Biochemist: The target is a phage tail tube protein from Bacillota.

Target sequence: MSGTGLLSKGITLGYKATSGATSYTDIPDLQEIPDMGGDPEKVEVTTLADGAKRYIQGVTDYGDLEFKFLYDNSSANSGYRVMKGLAATKNIYPFMVTFPDDTTFAFSASVSVKVASAKTNEALTFSAKLTLNTDIEVTDPTAGS

Starting minibinder: SSELQRDMRDFIRFIQNASPEEIKAWREYRRKNYGPLLAAGKMNVSKLLRAFREWRAERAAERRRQ

Predicted structure:
């Protein structure tokens, strides 16, 4: 499953840093997006290992989305610096994935960051795991909008 | 499910590689056939992927007739 990421060509990830922001700020250095096609219909019980979670229906587990970025710690506004900063706050932020046809996937999530091991012949990357606090809302930019 | 994952990959491949004319045709199909869901705020990822699969099937049928 770890090898199922999709190349980000023409696709962007943005976020809102403050409650006053009216637009999303693109996060640079995105390399891969996760598979976002999952259906939230879950009737299977989450295990008791999750502590207080014990349910058959009615529980909304939106899951995690793992985005891969090129690692760049030499630039103050790099994707790594942005994501590391968001992770350090432990807050929930609005995010938006924008596709080349202007379709958007909007959701809110908290962030954790994991730097990938360097591999010979590849640029160093890191993963930002976005733990969803909401479902994904699709917006369709129509001509009459 | 593996069907939705395949649909998502097909959608991404299309969006990244399609001509402006093809993207315009897809957007028109989506508006025409799923406009009420969009207006009600009820479009989600699975419904989007279903719409895309249906549109692709119709386009394939039209190409065979030309």

Structural biologist: Nothing here is measured; the structures and all effects on binding are a model's predictions.

Biochemist: What does Leu48Phe do in the binder's third helix?

Structural biologist: It is expected to help. Leucine lies against the target's Phe105 and Val138, and phenylalanine keeps both while reaching Thr103. The larger ring probably covers these strand residues more fully. This variant becomes the parent, the design on which further substitutions are made and judged.

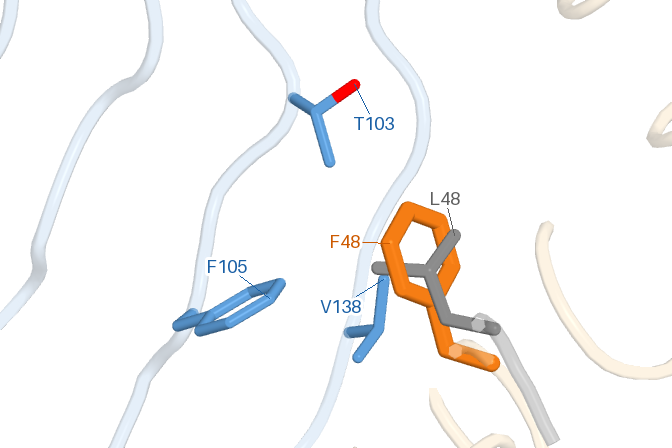
Leu48Phe, with the old side chain in gray, the new one in orange, and target residues Thr103, Phe105 and Val138 in blue. In every panel, a dashed line is a polar contact in that particular model; the description keeps to bonds found in a majority of the models.

Biochemist: And Asn44Arg, in the loop before that helix?

Structural biologist: It is predicted to be harmless, with no gain. Asparagine hydrogen-bonds to the target's Asp135, while arginine forms a salt bridge there. One polar link may simply replace another, and the parent stays.

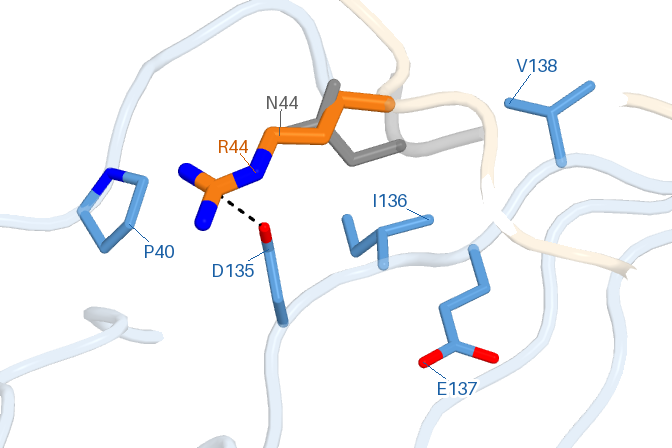
Asn44Arg beside target residues Asp135, Ile136 and Glu137.

Biochemist: What about Met8Phe, in the first helix?

Structural biologist: This variant is expected to be a stronger binder. Methionine touches the target's Asp35, Met36, Phe99 and Phe105. Phenylalanine retains these and adds Leu6 and Ile33, suggesting that a broad, rigid ring fills this largely hydrophobic pocket better than a flexible chain. It is carried forward.

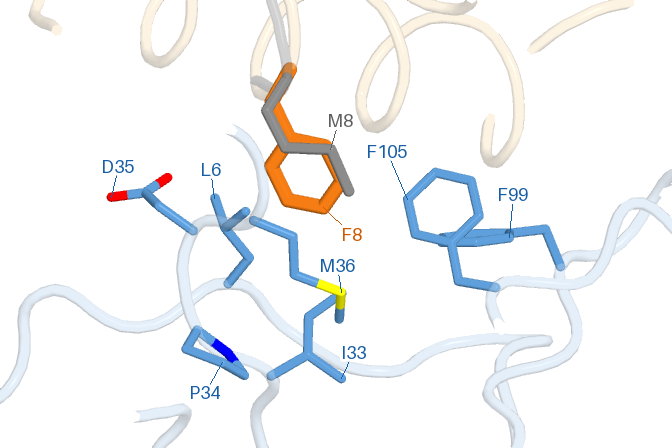
Met8Phe among target residues Leu6, Ile33, Met36, Phe99 and Phe105.

Biochemist: How does Ala39Arg fare in the second helix?

Structural biologist: Predicted binding is about the same. Neither side chain makes lasting contact with the target, so the added charge apparently finds no partner. Alanine stays.

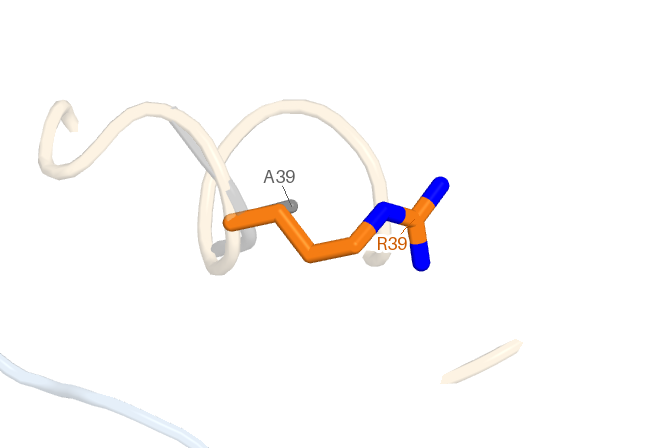
Ala39Arg, with no target residue near enough to be drawn.

Biochemist: What happens with Phe48Val?

Structural biologist: It is expected to hurt. Valine still meets the target's Val138 but loses the ring's contacts with Thr103 and Phe105. Reduced coverage is a tentative explanation, since contacts also shift elsewhere. The parent keeps phenylalanine.

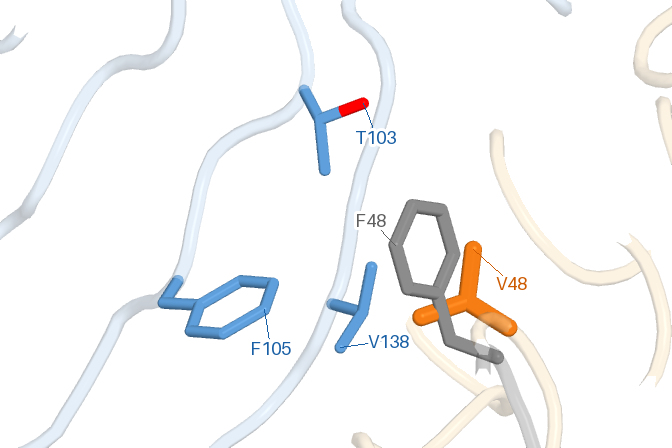
Phe48Val with target residues Thr103, Phe105 and Val138.

Biochemist: And Leu4Met, near the start of the first helix?

Structural biologist: It is expected to make little difference. Leucine rests against the target's Gly38, and methionine against neighboring Gly37. Glycines offer only backbone to lean on, which may give little reason to prefer either. Leucine remains.

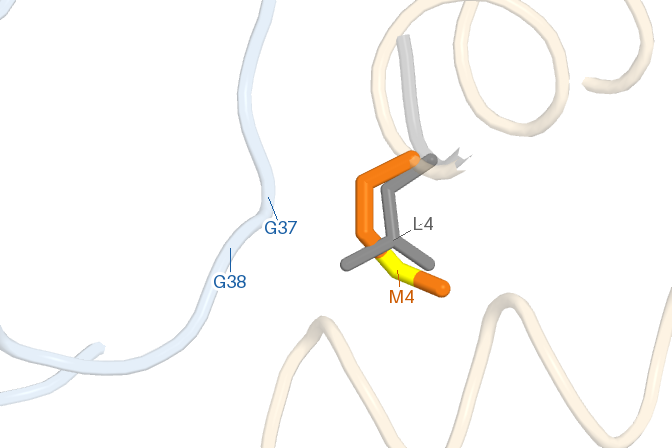
Leu4Met near target residues Gly37 and Gly38.

Biochemist: What does Val45Tyr do in the third helix?

Structural biologist: It is predicted to be very harmful and is dropped. Valine sits against the target's Gly37, Phe105 and Ile136. Tyrosine keeps these, reaches Met36, and hydrogen-bonds to the target backbone at Gly38 and, through its own backbone, Ile136. Those gains don't explain the result. Perhaps the bulky ring forces the binder to sit differently, as shifted contacts along its first helix suggest.

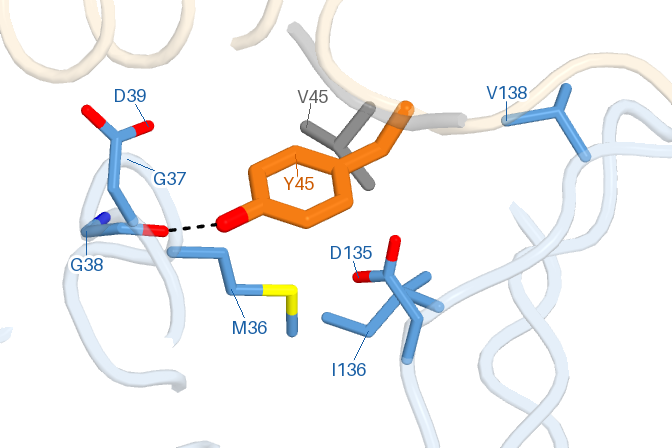
Val45Tyr with target residues Met36, Gly37, Gly38 and Ile136.

Biochemist: How about Phe48Asp?

Structural biologist: By the model, it is about as likely to bind as the parent, which stays. Like valine, aspartate touches only the target's Val138, so lost ring contacts cannot alone explain valine's result. A new salt bridge from binder Arg31 to target Asp140 might compensate here, but that is uncertain.

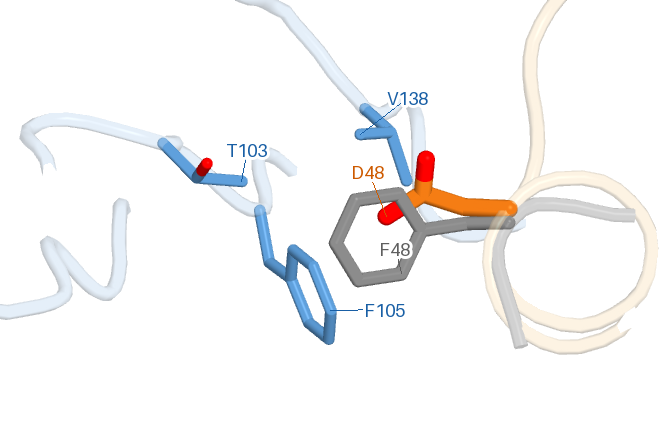
Phe48Asp with target residues Thr103, Phe105 and Val138.

Biochemist: What comes of Arg27Lys, in the second helix?

Structural biologist: It is predicted to be helpful. Arginine only grazes the target's Asp101 and Pro141, whereas lysine lies against Asp102, forms a salt bridge with it and hydrogen-bonds to Thr142. Binder Trp26 also gains a hydrogen bond to target Asp101. The charge is unchanged, so lysine's shape probably places it better beside this acidic loop. This is the new parent.

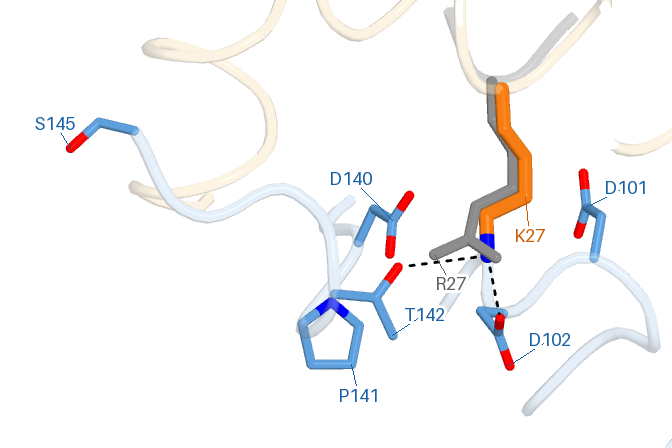
Arg27Lys near target residues Asp101, Asp102, Pro141 and Thr142.

Biochemist: And Met43Ile, in the binder's loop?

Structural biologist: It is expected neither to help nor to hurt. Both residues make a backbone-to-backbone hydrogen bond with the target's Val138, a link that needs no particular side chain. Methionine stays.

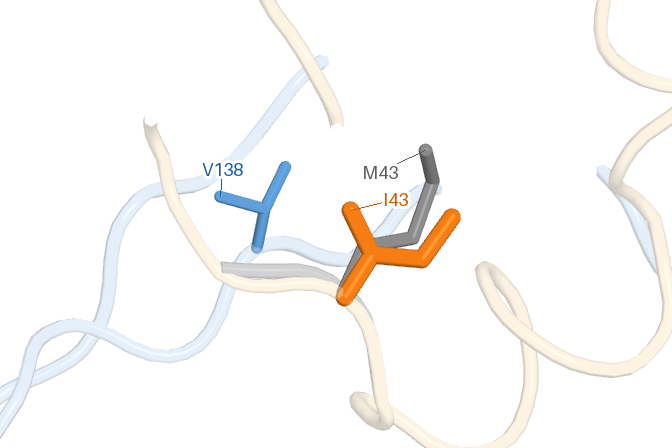
Met43Ile beside target residue Val138.

Biochemist: What about Arg30Tyr, in the second helix?

Structural biologist: It is predicted to be harmless, though no improvement. Arginine forms salt bridges with the target's Asp101 and Asp140 and a hydrogen bond with Thr103, while tyrosine merely brushes Val138 and Asp140. The contacts don't explain why losing that network costs so little. The parent retains arginine.

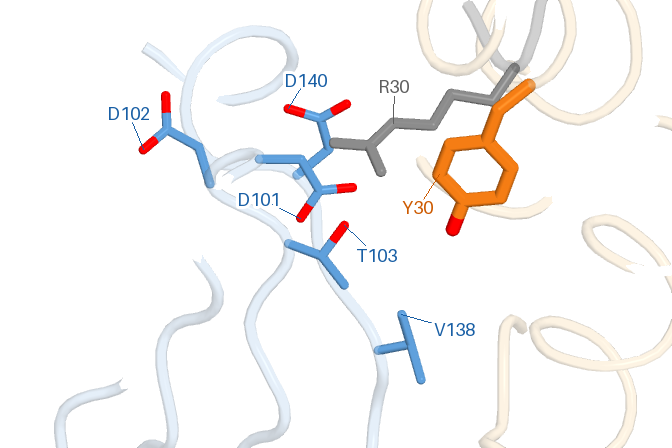
Arg30Tyr with target residues Asp101, Thr103, Val138 and Asp140.

Biochemist: How does Leu4Asn compare with the parent?

Structural biologist: It is expected to bind about equally well. Asparagine keeps the contact leucine now has with the target's Gly37 and adds a hydrogen bond to Asp39. That bond may do little more than replace one to water. It is not adopted.

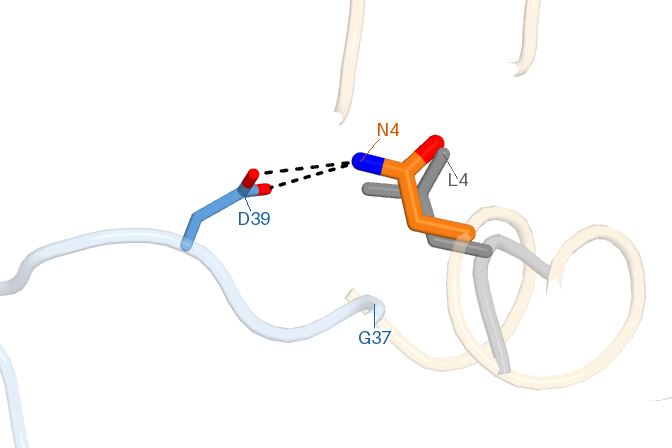
Leu4Asn near target residues Gly37 and Asp39.

Biochemist: And Leu38Phe, late in the second helix?

Structural biologist: The predicted effect is neutral, so leucine stays. Both side chains lie against the target's Val138 and Thr139. Phenylalanine also leans on target Asp140, but the backbone hydrogen bond to that residue and the contact with Ala143 disappear, possibly an even trade.

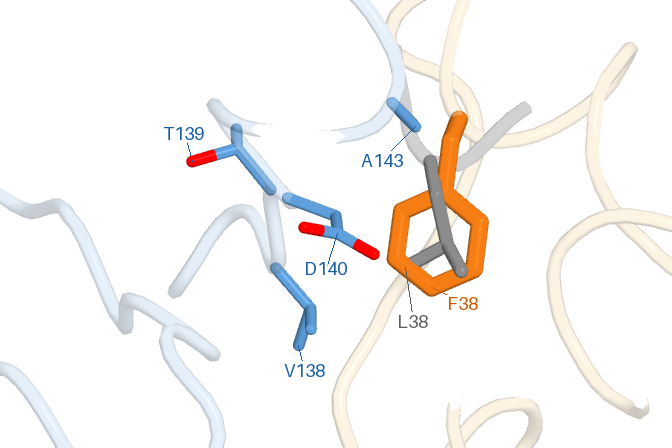
Leu38Phe with target residues Val138, Thr139, Asp140 and Ala143.

Biochemist: What does Ile23Val do earlier in that helix?

Structural biologist: It is predicted to be harmless but brings no benefit. Both residues touch the target's Asp101, so isoleucine's extra carbon seems dispensable. The parent is unchanged.

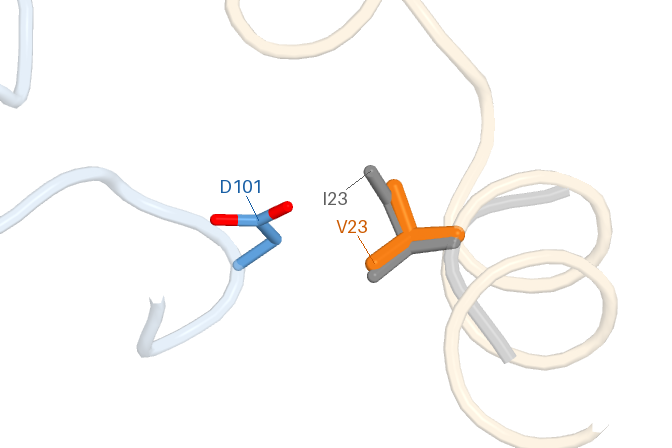
Ile23Val beside target residue Asp101.

Biochemist: How about Ala39Val?

Structural biologist: By the model, it is about as likely to bind. Valine turns a glancing contact with the target's Ala143 into a steadier one, but this patch near the chain's end probably offers little. Alanine is kept.

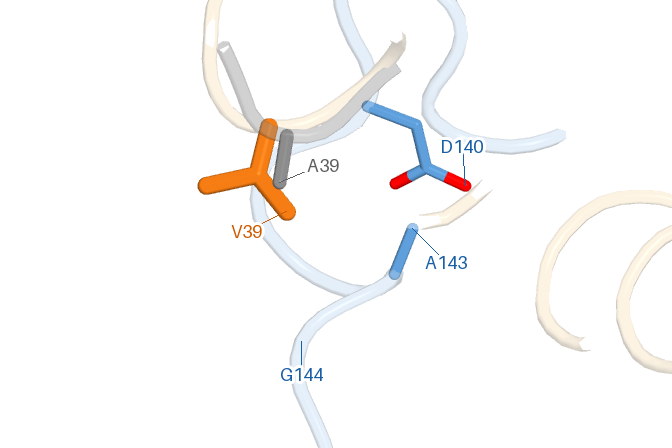
Ala39Val near target residues Asp140, Ala143 and Gly144.

Biochemist: What happens with Phe8Ile?

Structural biologist: This variant is expected to be a weaker binder. Isoleucine holds only the target's Met36, losing Leu6, Ile33, Asp35, Phe99 and Phe105. Binder Phe11 and Ile12 pick up some nearby contacts, apparently too little to compensate. Together with methionine's result, this suggests the pocket needs reach and breadth as well as hydrophobicity. Phenylalanine stays.

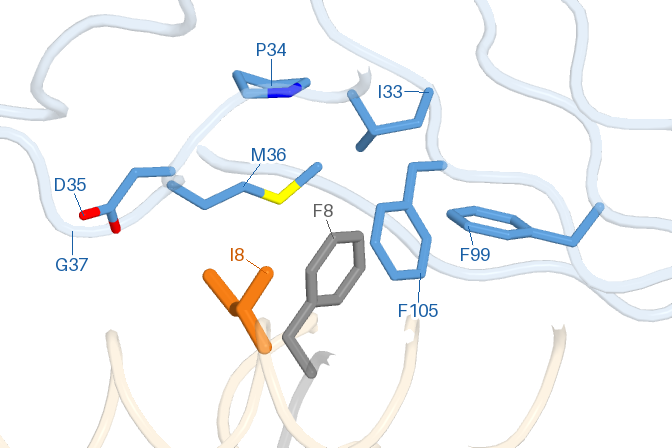
Phe8Ile among target residues Ile33, Asp35, Met36, Phe99 and Phe105.

Biochemist: And Ile12Val, one helical turn along?

Structural biologist: Little change in binding is predicted. Isoleucine touches the target's Phe99, while valine meets its Leu6 instead. The two hydrophobic contacts may be of similar worth, and isoleucine remains.

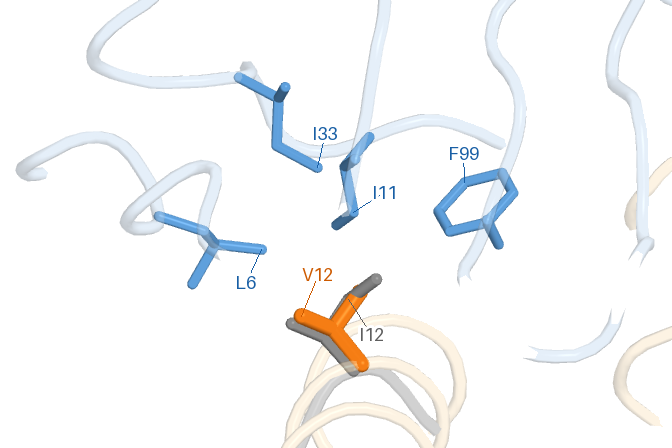
Ile12Val with target residues Leu6, Ile11, Ile33 and Phe99.

Biochemist: What about Gly35Leu, in the second helix?

Structural biologist: It is expected neither to help nor to hurt. Leucine settles against the target's Ala143, which glycine hardly reaches, but binder Leu38 loses its backbone hydrogen bond to target Asp140. These changes may cancel, and glycine stays.

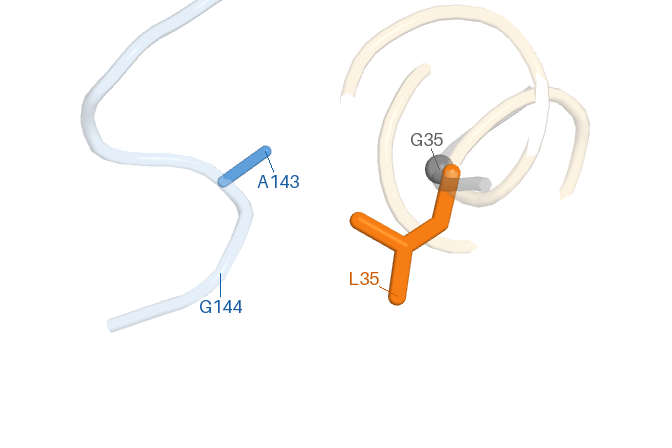
Gly35Leu near target residues Ala143 and Gly144.

Biochemist: Which design comes out best overall?

Structural biologist: The one carrying Met8Phe + Arg27Lys + Leu48Phe. It is expected to be a far stronger binder than the starting design, and its interface is predicted with confidence.

Final sequence: SSELQRDFRDFIRFIQNASPEEIKAWKEYRRKNYGPLLAAGKMNVSKFLRAFREWRAERAAERRRQ

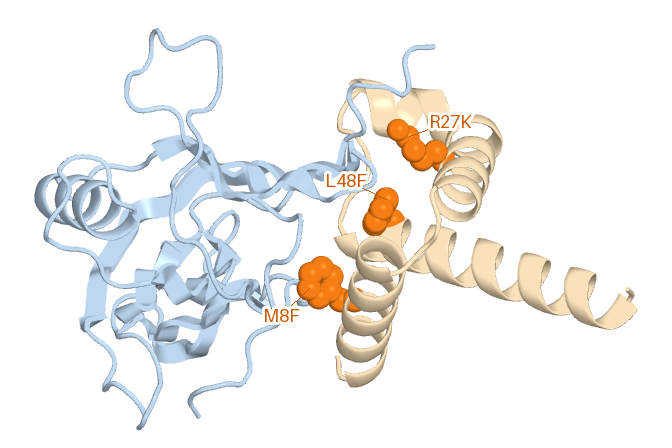
The final complex, with the target in pale blue, the binder in pale orange, and the side chains of Met8Phe + Arg27Lys + Leu48Phe as orange spheres.

Biochemist: So what does this target want from a binder?

Structural biologist: The predictions favor a hydrophobic center with charged partners beside it. Binder position 8 does best with phenylalanine, spanning the pocket lined by the target's Leu6, Ile33, Met36, Phe99 and Phe105. At binder position 48, phenylalanine over the target's strands is preferred to leucine or valine, although aspartate does about as well. Position 45 favors compact valine over tyrosine, and position 27 favors lysine, which reaches the target's Asp102.

Binder positions 38 and 43 supply backbone hydrogen bonds to the target's Asp140 and Val138. They tolerate the substitutions tried, as do binder positions 4, 12, 23, 30, 35, 39 and 44. The predictions argue against isoleucine at 8, valine at 48 and, most strongly, tyrosine at 45, despite the extra contacts it makes.